Side-chain swaps in a minibinder against Haemophilus influenzae UPF0149 protein CGSHiGG_07585

The site on the UPF0149 protein CGSHiGG_07585 poses a mixed chemical problem: its nonpolar and aromatic side chains lie among many glutamates and aspartates. A binder has to cover the greasy surface while accommodating carboxylates that are costly to strip of water. All structures and binding effects described here come from computational prediction, not from bench measurements.

Target sequence: MLISHSDLNQQLKSAGIGFNATELHGFLSGLLCGGLKDQSWLPLLYQFSNDNHAYPTGLVQPVTELYEKISQTLSDVEGFTFELGLTEDENVFAQADSLSDWANQFLLGLGLAQPKLAKEKGEIGEAVDDLQDICQLGYDEDDNEEELAEALEEIIEYVRTIAMLFYSHFNEEEIESKPVLH

Starting 92-residue minibinder: MIEKAKERLSQYKNAKIKYKFYYKARSDVYLVRVEIDDDDDDDDDIIYYVFIFDKDGNLLAQVKDKDFTIKDFILFIYRFFRRRFLRRIRRQ

Initially, the binder's second helix lies across target F80, Y158, T161 and L165, while its first strand and the following loop run from target E78 toward E157. Each variant is made from the best design so far, the incumbent, and compared with it. Swaps always name binder residues.

1. K71→S gives a slightly poorer predicted binder. The lysine in the second helix forms a salt bridge with target E172, whereas serine hydrogen-bonds to target S168. The neutral bond probably falls a little short of replacing the charge pair, and the starting design stays.

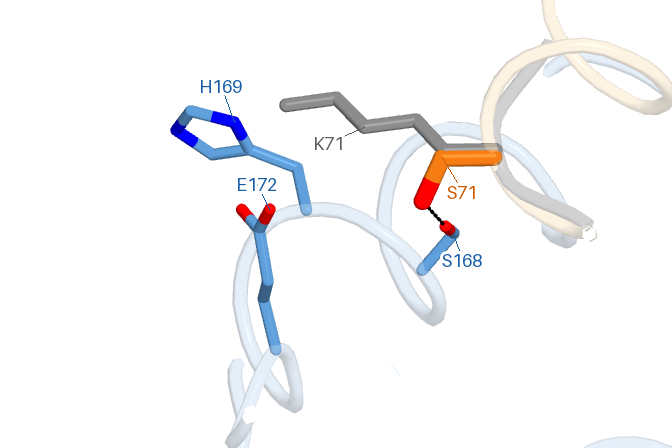
K71→S beside target S168, H169 and E172, with the old side chain gray, the new one orange and target residues blue. Each close-up shows one of several predicted models, with close polar atoms joined by dashes; a bond that most other predictions lack is treated as absent in the text.

2. With A25→H, predicted affinity falls. The small loop alanine rests against target E157; histidine gives up that contact and only grazes target E83. The ring may be too bulky for the space the methyl group fills, so alanine remains.

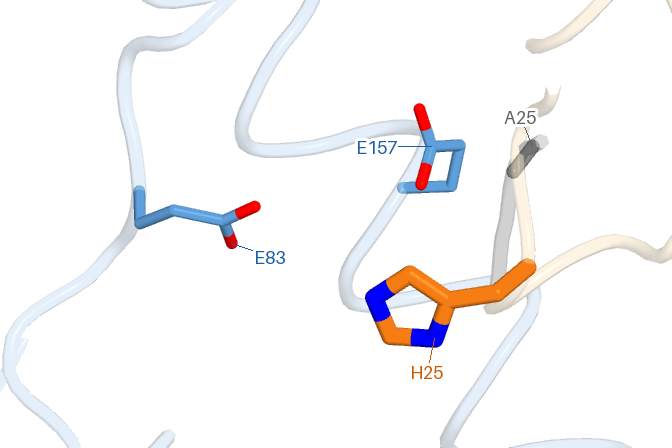
A25→H with target E83 and E157.

3. Y23→F/V63→K/Y78→F is predicted to be damaging. Removing the hydroxyls costs strand position 23 its hydrogen bond to target R160, and helix position 78 its bonds to target E126 and the E123 backbone. Both rings keep their nonpolar contacts, and strand position 63 has no lasting target contact either way. The lost bonds might matter, but no single swap can be blamed, and all are dropped.

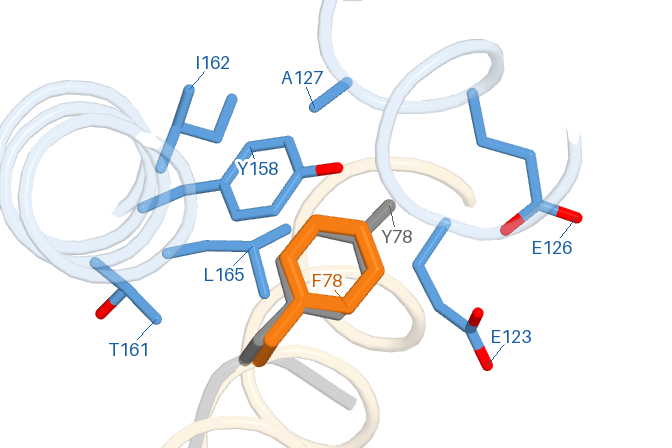
Y78→F among target E123, E126, A127, Y158, I162 and L165.

4. K24→L makes a better predicted binder and becomes the incumbent. Lysine at this first-strand position has no settled partner on the target, while leucine lies against target F80 and E157. Extra nonpolar cover for the phenyl ring is a possible reason.

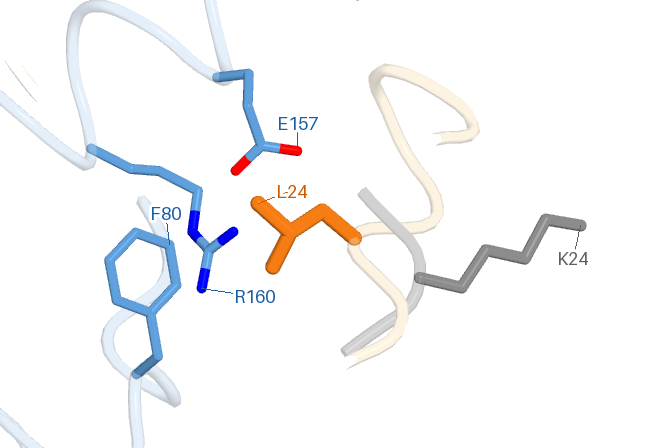
K24→L near target F80, E157 and R160.

5. E35→L leaves predicted affinity about the same. Either side chain reaches from the second strand to target L181. Removing a negative charge near an acidic target sounds helpful, but brings no evident benefit here, and glutamate stays.

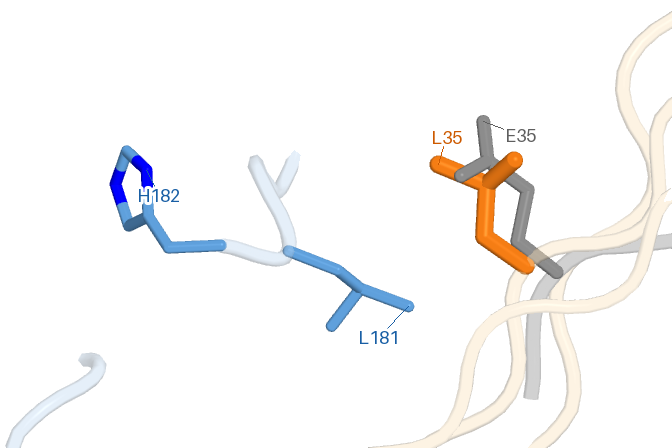
E35→L beside target L181 and H182.

6. After F68→M, predicted affinity rises slightly, and the swap is carried forward. Neither residue at this loop position touches the target consistently. Nearby, binder K71 gains contact with target S168 and H169, while binder F73 loses target F80. Any effect appears indirect, and the contacts do not clearly explain it.

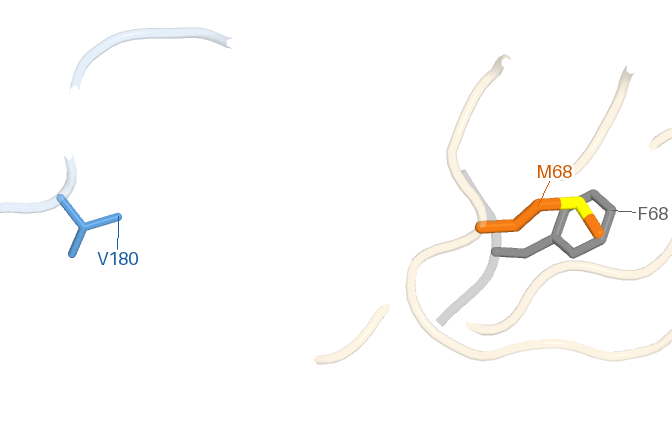
F68→M with target V180.

7. Y78→V is predicted to be tolerated, without displacing the incumbent. Valine loses the tyrosine's hydrogen bonds and its reach to target A127 and Y158, but keeps target I162 and L165 and adds T161. This suggests that nonpolar contact is enough for this helix position, even without a ring or hydroxyl.

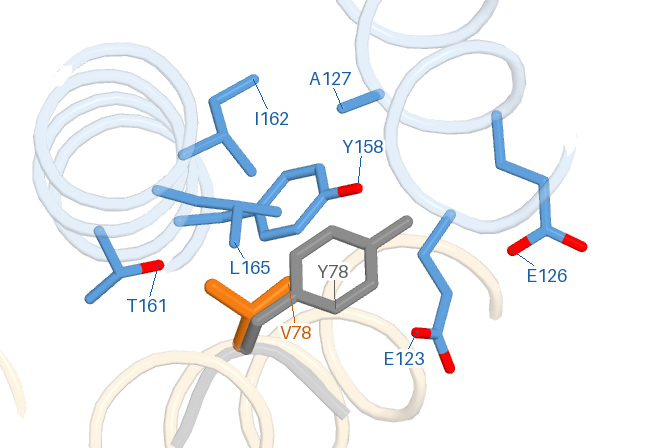
Y78→V among target E123, E126, Y158, T161, I162 and L165.

8. The reversion L24→K produces little change in predicted affinity. Position 24 lets go of target F80 and E157, while binder F21 and Y23 move into contact with F80 and may compensate. Leucine stays, but its earlier advantage now looks uncertain or dependent on the surrounding sequence.

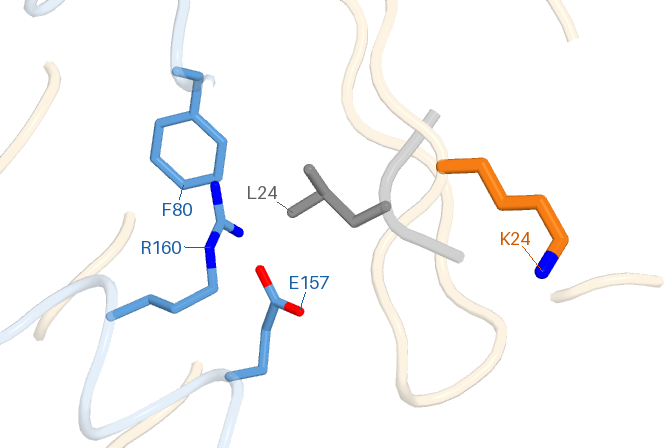
L24→K near target F80, E157 and R160.

9. I77→V/Y78→F/R88→I increases predicted affinity, and all three helix swaps enter the incumbent. Binder V77 retains target F80 and T161. Binder F78 occupies the tyrosine's site without its hydrogen bonds. Binder I88 trades a salt bridge with target E154 for close contact with target A151, E154 and I155. A more nonpolar helix face plausibly suits this surface, though the credit belongs to the set.

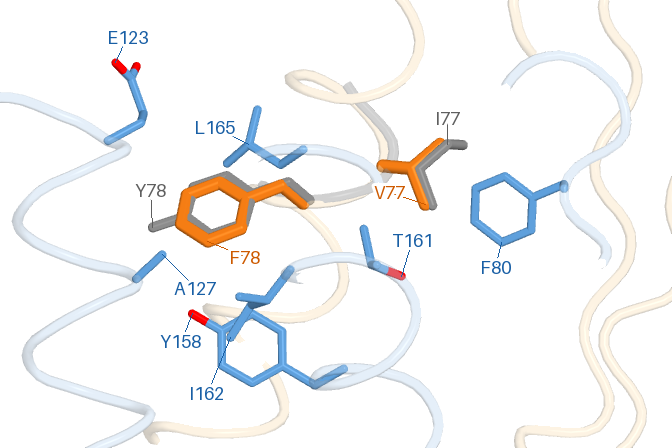
Y78→F and I77→V against target F80, A127, Y158, T161, I162 and L165.

10. L24→K/V77→I/F78→Y is a poorer predicted binder and is discarded. Position 24 again loses target F80 and E157, position 77 keeps its partners, and tyrosine regains hydrogen bonds to target E126 and the E123 backbone. Such bonds may barely repay the cost of shedding water, but the combined change does not identify a culprit.

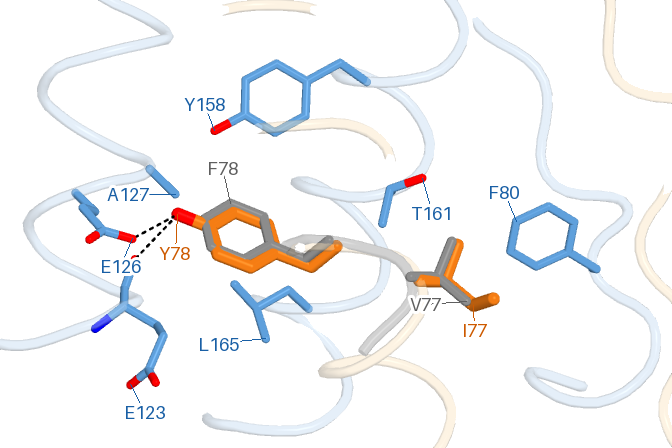
F78→Y and V77→I against target F80, E123, E126, Y158 and T161.

11. R26→H is predicted to be advantageous and is kept. The loop arginine forms salt bridges with target E83 and E153. Histidine hydrogen-bonds to both, still lies against target I156 and E157, and adds contact with E153 and a backbone hydrogen bond to E157. A compact donor seems to fit this acidic corner better than a long, flexible cation.

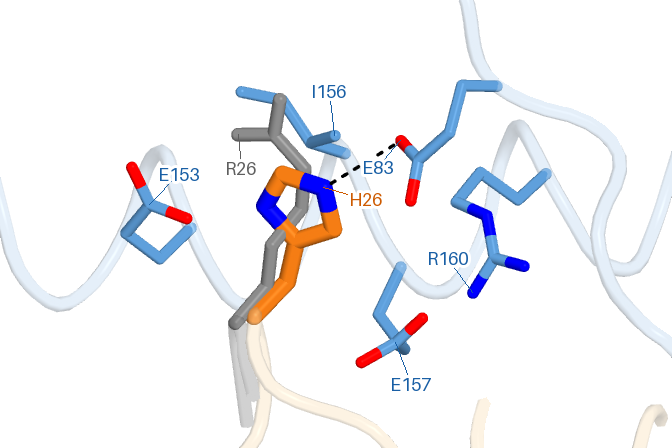
R26→H among target E83, E153, I156, E157 and R160.

12. With R82→W, predicted affinity holds level. The helix arginine pairs with target E126 and D130 and leans on target Y158. Tryptophan gives up the salt bridges, but keeps the aromatic neighbor and hydrogen-bonds to E126, perhaps an even exchange. Arginine stays.

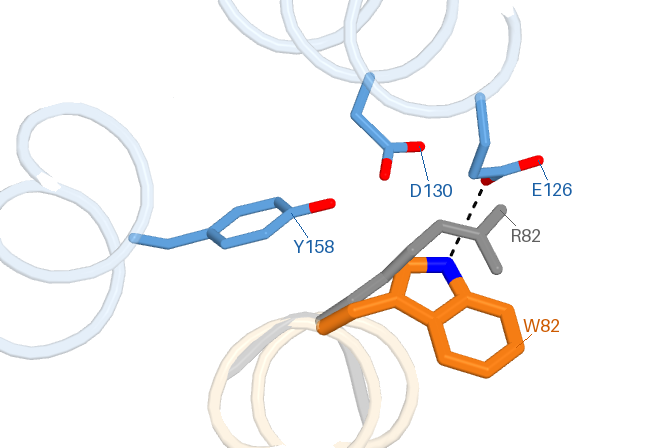
R82→W beside target E126, D130 and Y158.

13. For I70→R, predicted affinity decreases. Early in the second helix, isoleucine touches target V77 and P179. Arginine keeps the former, loses the latter and meets target E78 without forming a salt bridge; binder I74 also loses target V77. An unpaired charge probably disturbs this nonpolar cluster, and isoleucine is retained.

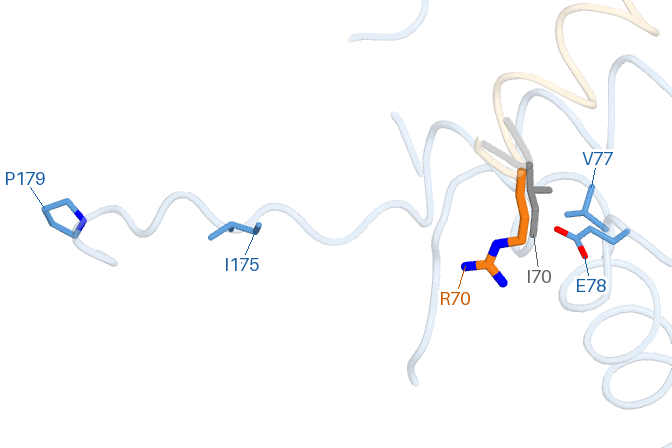
I70→R near target V77, E78, I175 and P179.

14. K71→Y is a comparable predicted binder, so the incumbent stands. Tyrosine forfeits the salt bridge to target E172 and the hydrogen bond to target H169, but still lies along S168 and H169 and reaches target L165. Its broad surface may offset the loss in a way that serine cannot.

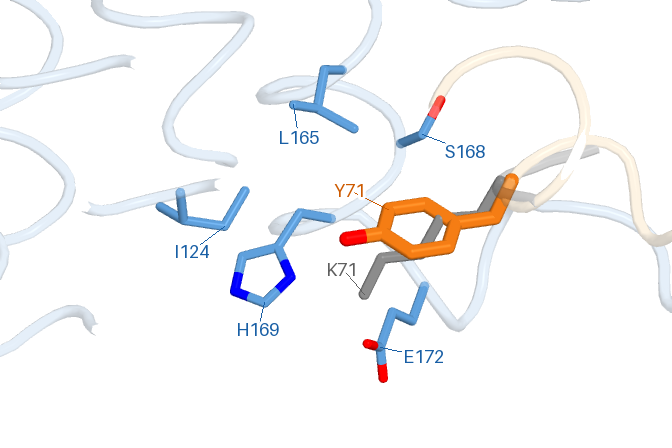
K71→Y beside target L165, S168, H169 and E172.

15. L75→A/F81→Y/I89→F is predicted to be neutral and is not adopted. Along the helix, alanine largely withdraws from target E123 and L165, tyrosine keeps target E157 and Y158, and phenylalanine firms up a marginal contact with target D133. Losses and gains may cancel, or each may be small.

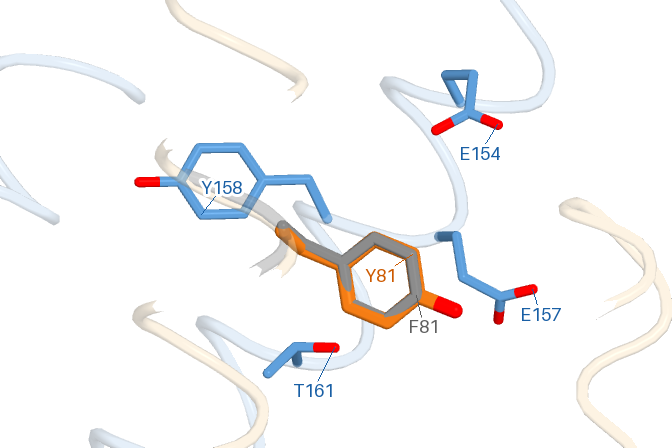
F81→Y with target E154, E157, Y158 and T161.

16. K71→Y/F81→Y/I89→F hardly moves predicted affinity. Binder Y71 again exchanges its polar bonds for contact with target L165, binder Y81 keeps the same partners, and binder F89 reaches target D133 and L137. Added aromatic bulk at these positions apparently offers no net gain, and the incumbent is unchanged.

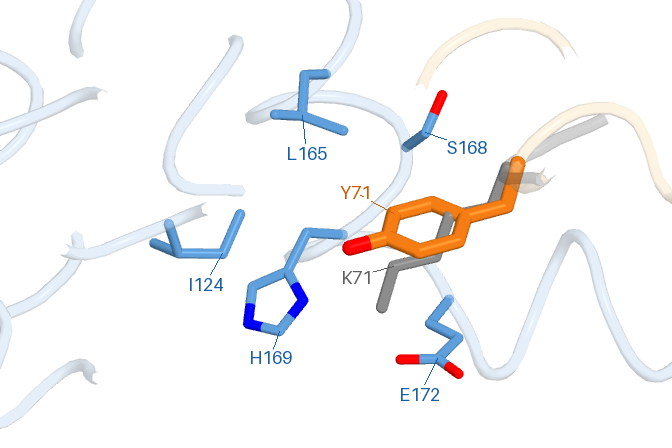
K71→Y among target I124, L165, S168, H169 and E172.

17. V77→I is predicted to be tolerated, with no gain, so valine stays. Both branched side chains touch target F80 and T161. The extra carbon seems unimportant, which points toward positions 78 and 88 for the gain in variant 9 without separating them.

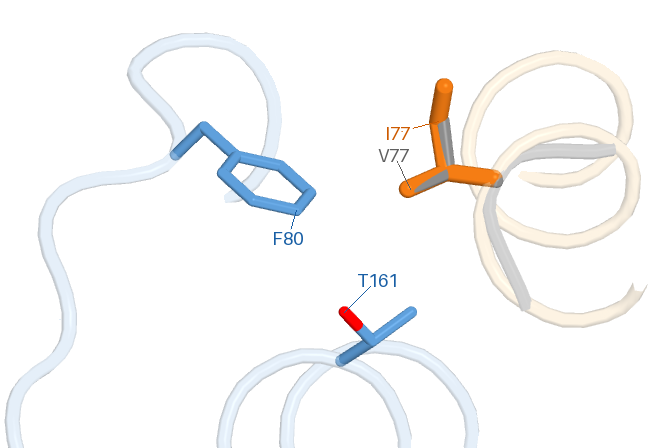
V77→I against target F80 and T161.

The best design is variant 11, a far better predicted binder than the start, with a confidently modelled interface. It carries K24→L/R26→H/F68→M/I77→V/Y78→F/R88→I.

Final sequence: MIEKAKERLSQYKNAKIKYKFYYLAHSDVYLVRVEIDDDDDDDDDIIYYVFIFDKDGNLLAQVKDKDMTIKDFILFVFRFFRRRFLRIIRRQ

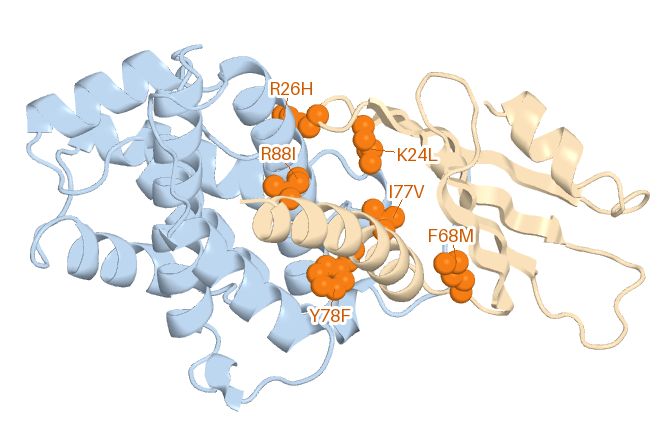
The final complex, with the target pale blue, the binder pale orange and side chains that differ from the start as orange spheres.

The predictions favor a binder with a continuous nonpolar helix face. Binder I70, I74 and V77 cover the region around target V77 and F80, while binder F78, F81 and F85 surround target Y158 and binder I88 extends the face to target I155. Binder position 77 accepts valine or isoleucine, and position 78 appears to need nonpolar contact more than a hydroxyl. Beside the helix, the predictions favor histidine at binder 26 as a compact donor to target E83 and E153. Support is weaker for leucine at 24 and methionine at 68.

Binder K71 and R82 pair with acids at the rim, although an aromatic replacement at either is predicted to serve about as well. The swaps to avoid on these predictions are arginine in the nonpolar site at binder 70, histidine in place of the small alanine at 25 and, more mildly, serine at 71. Despite the target's acidity, close fit appears to count for more than added positive charge.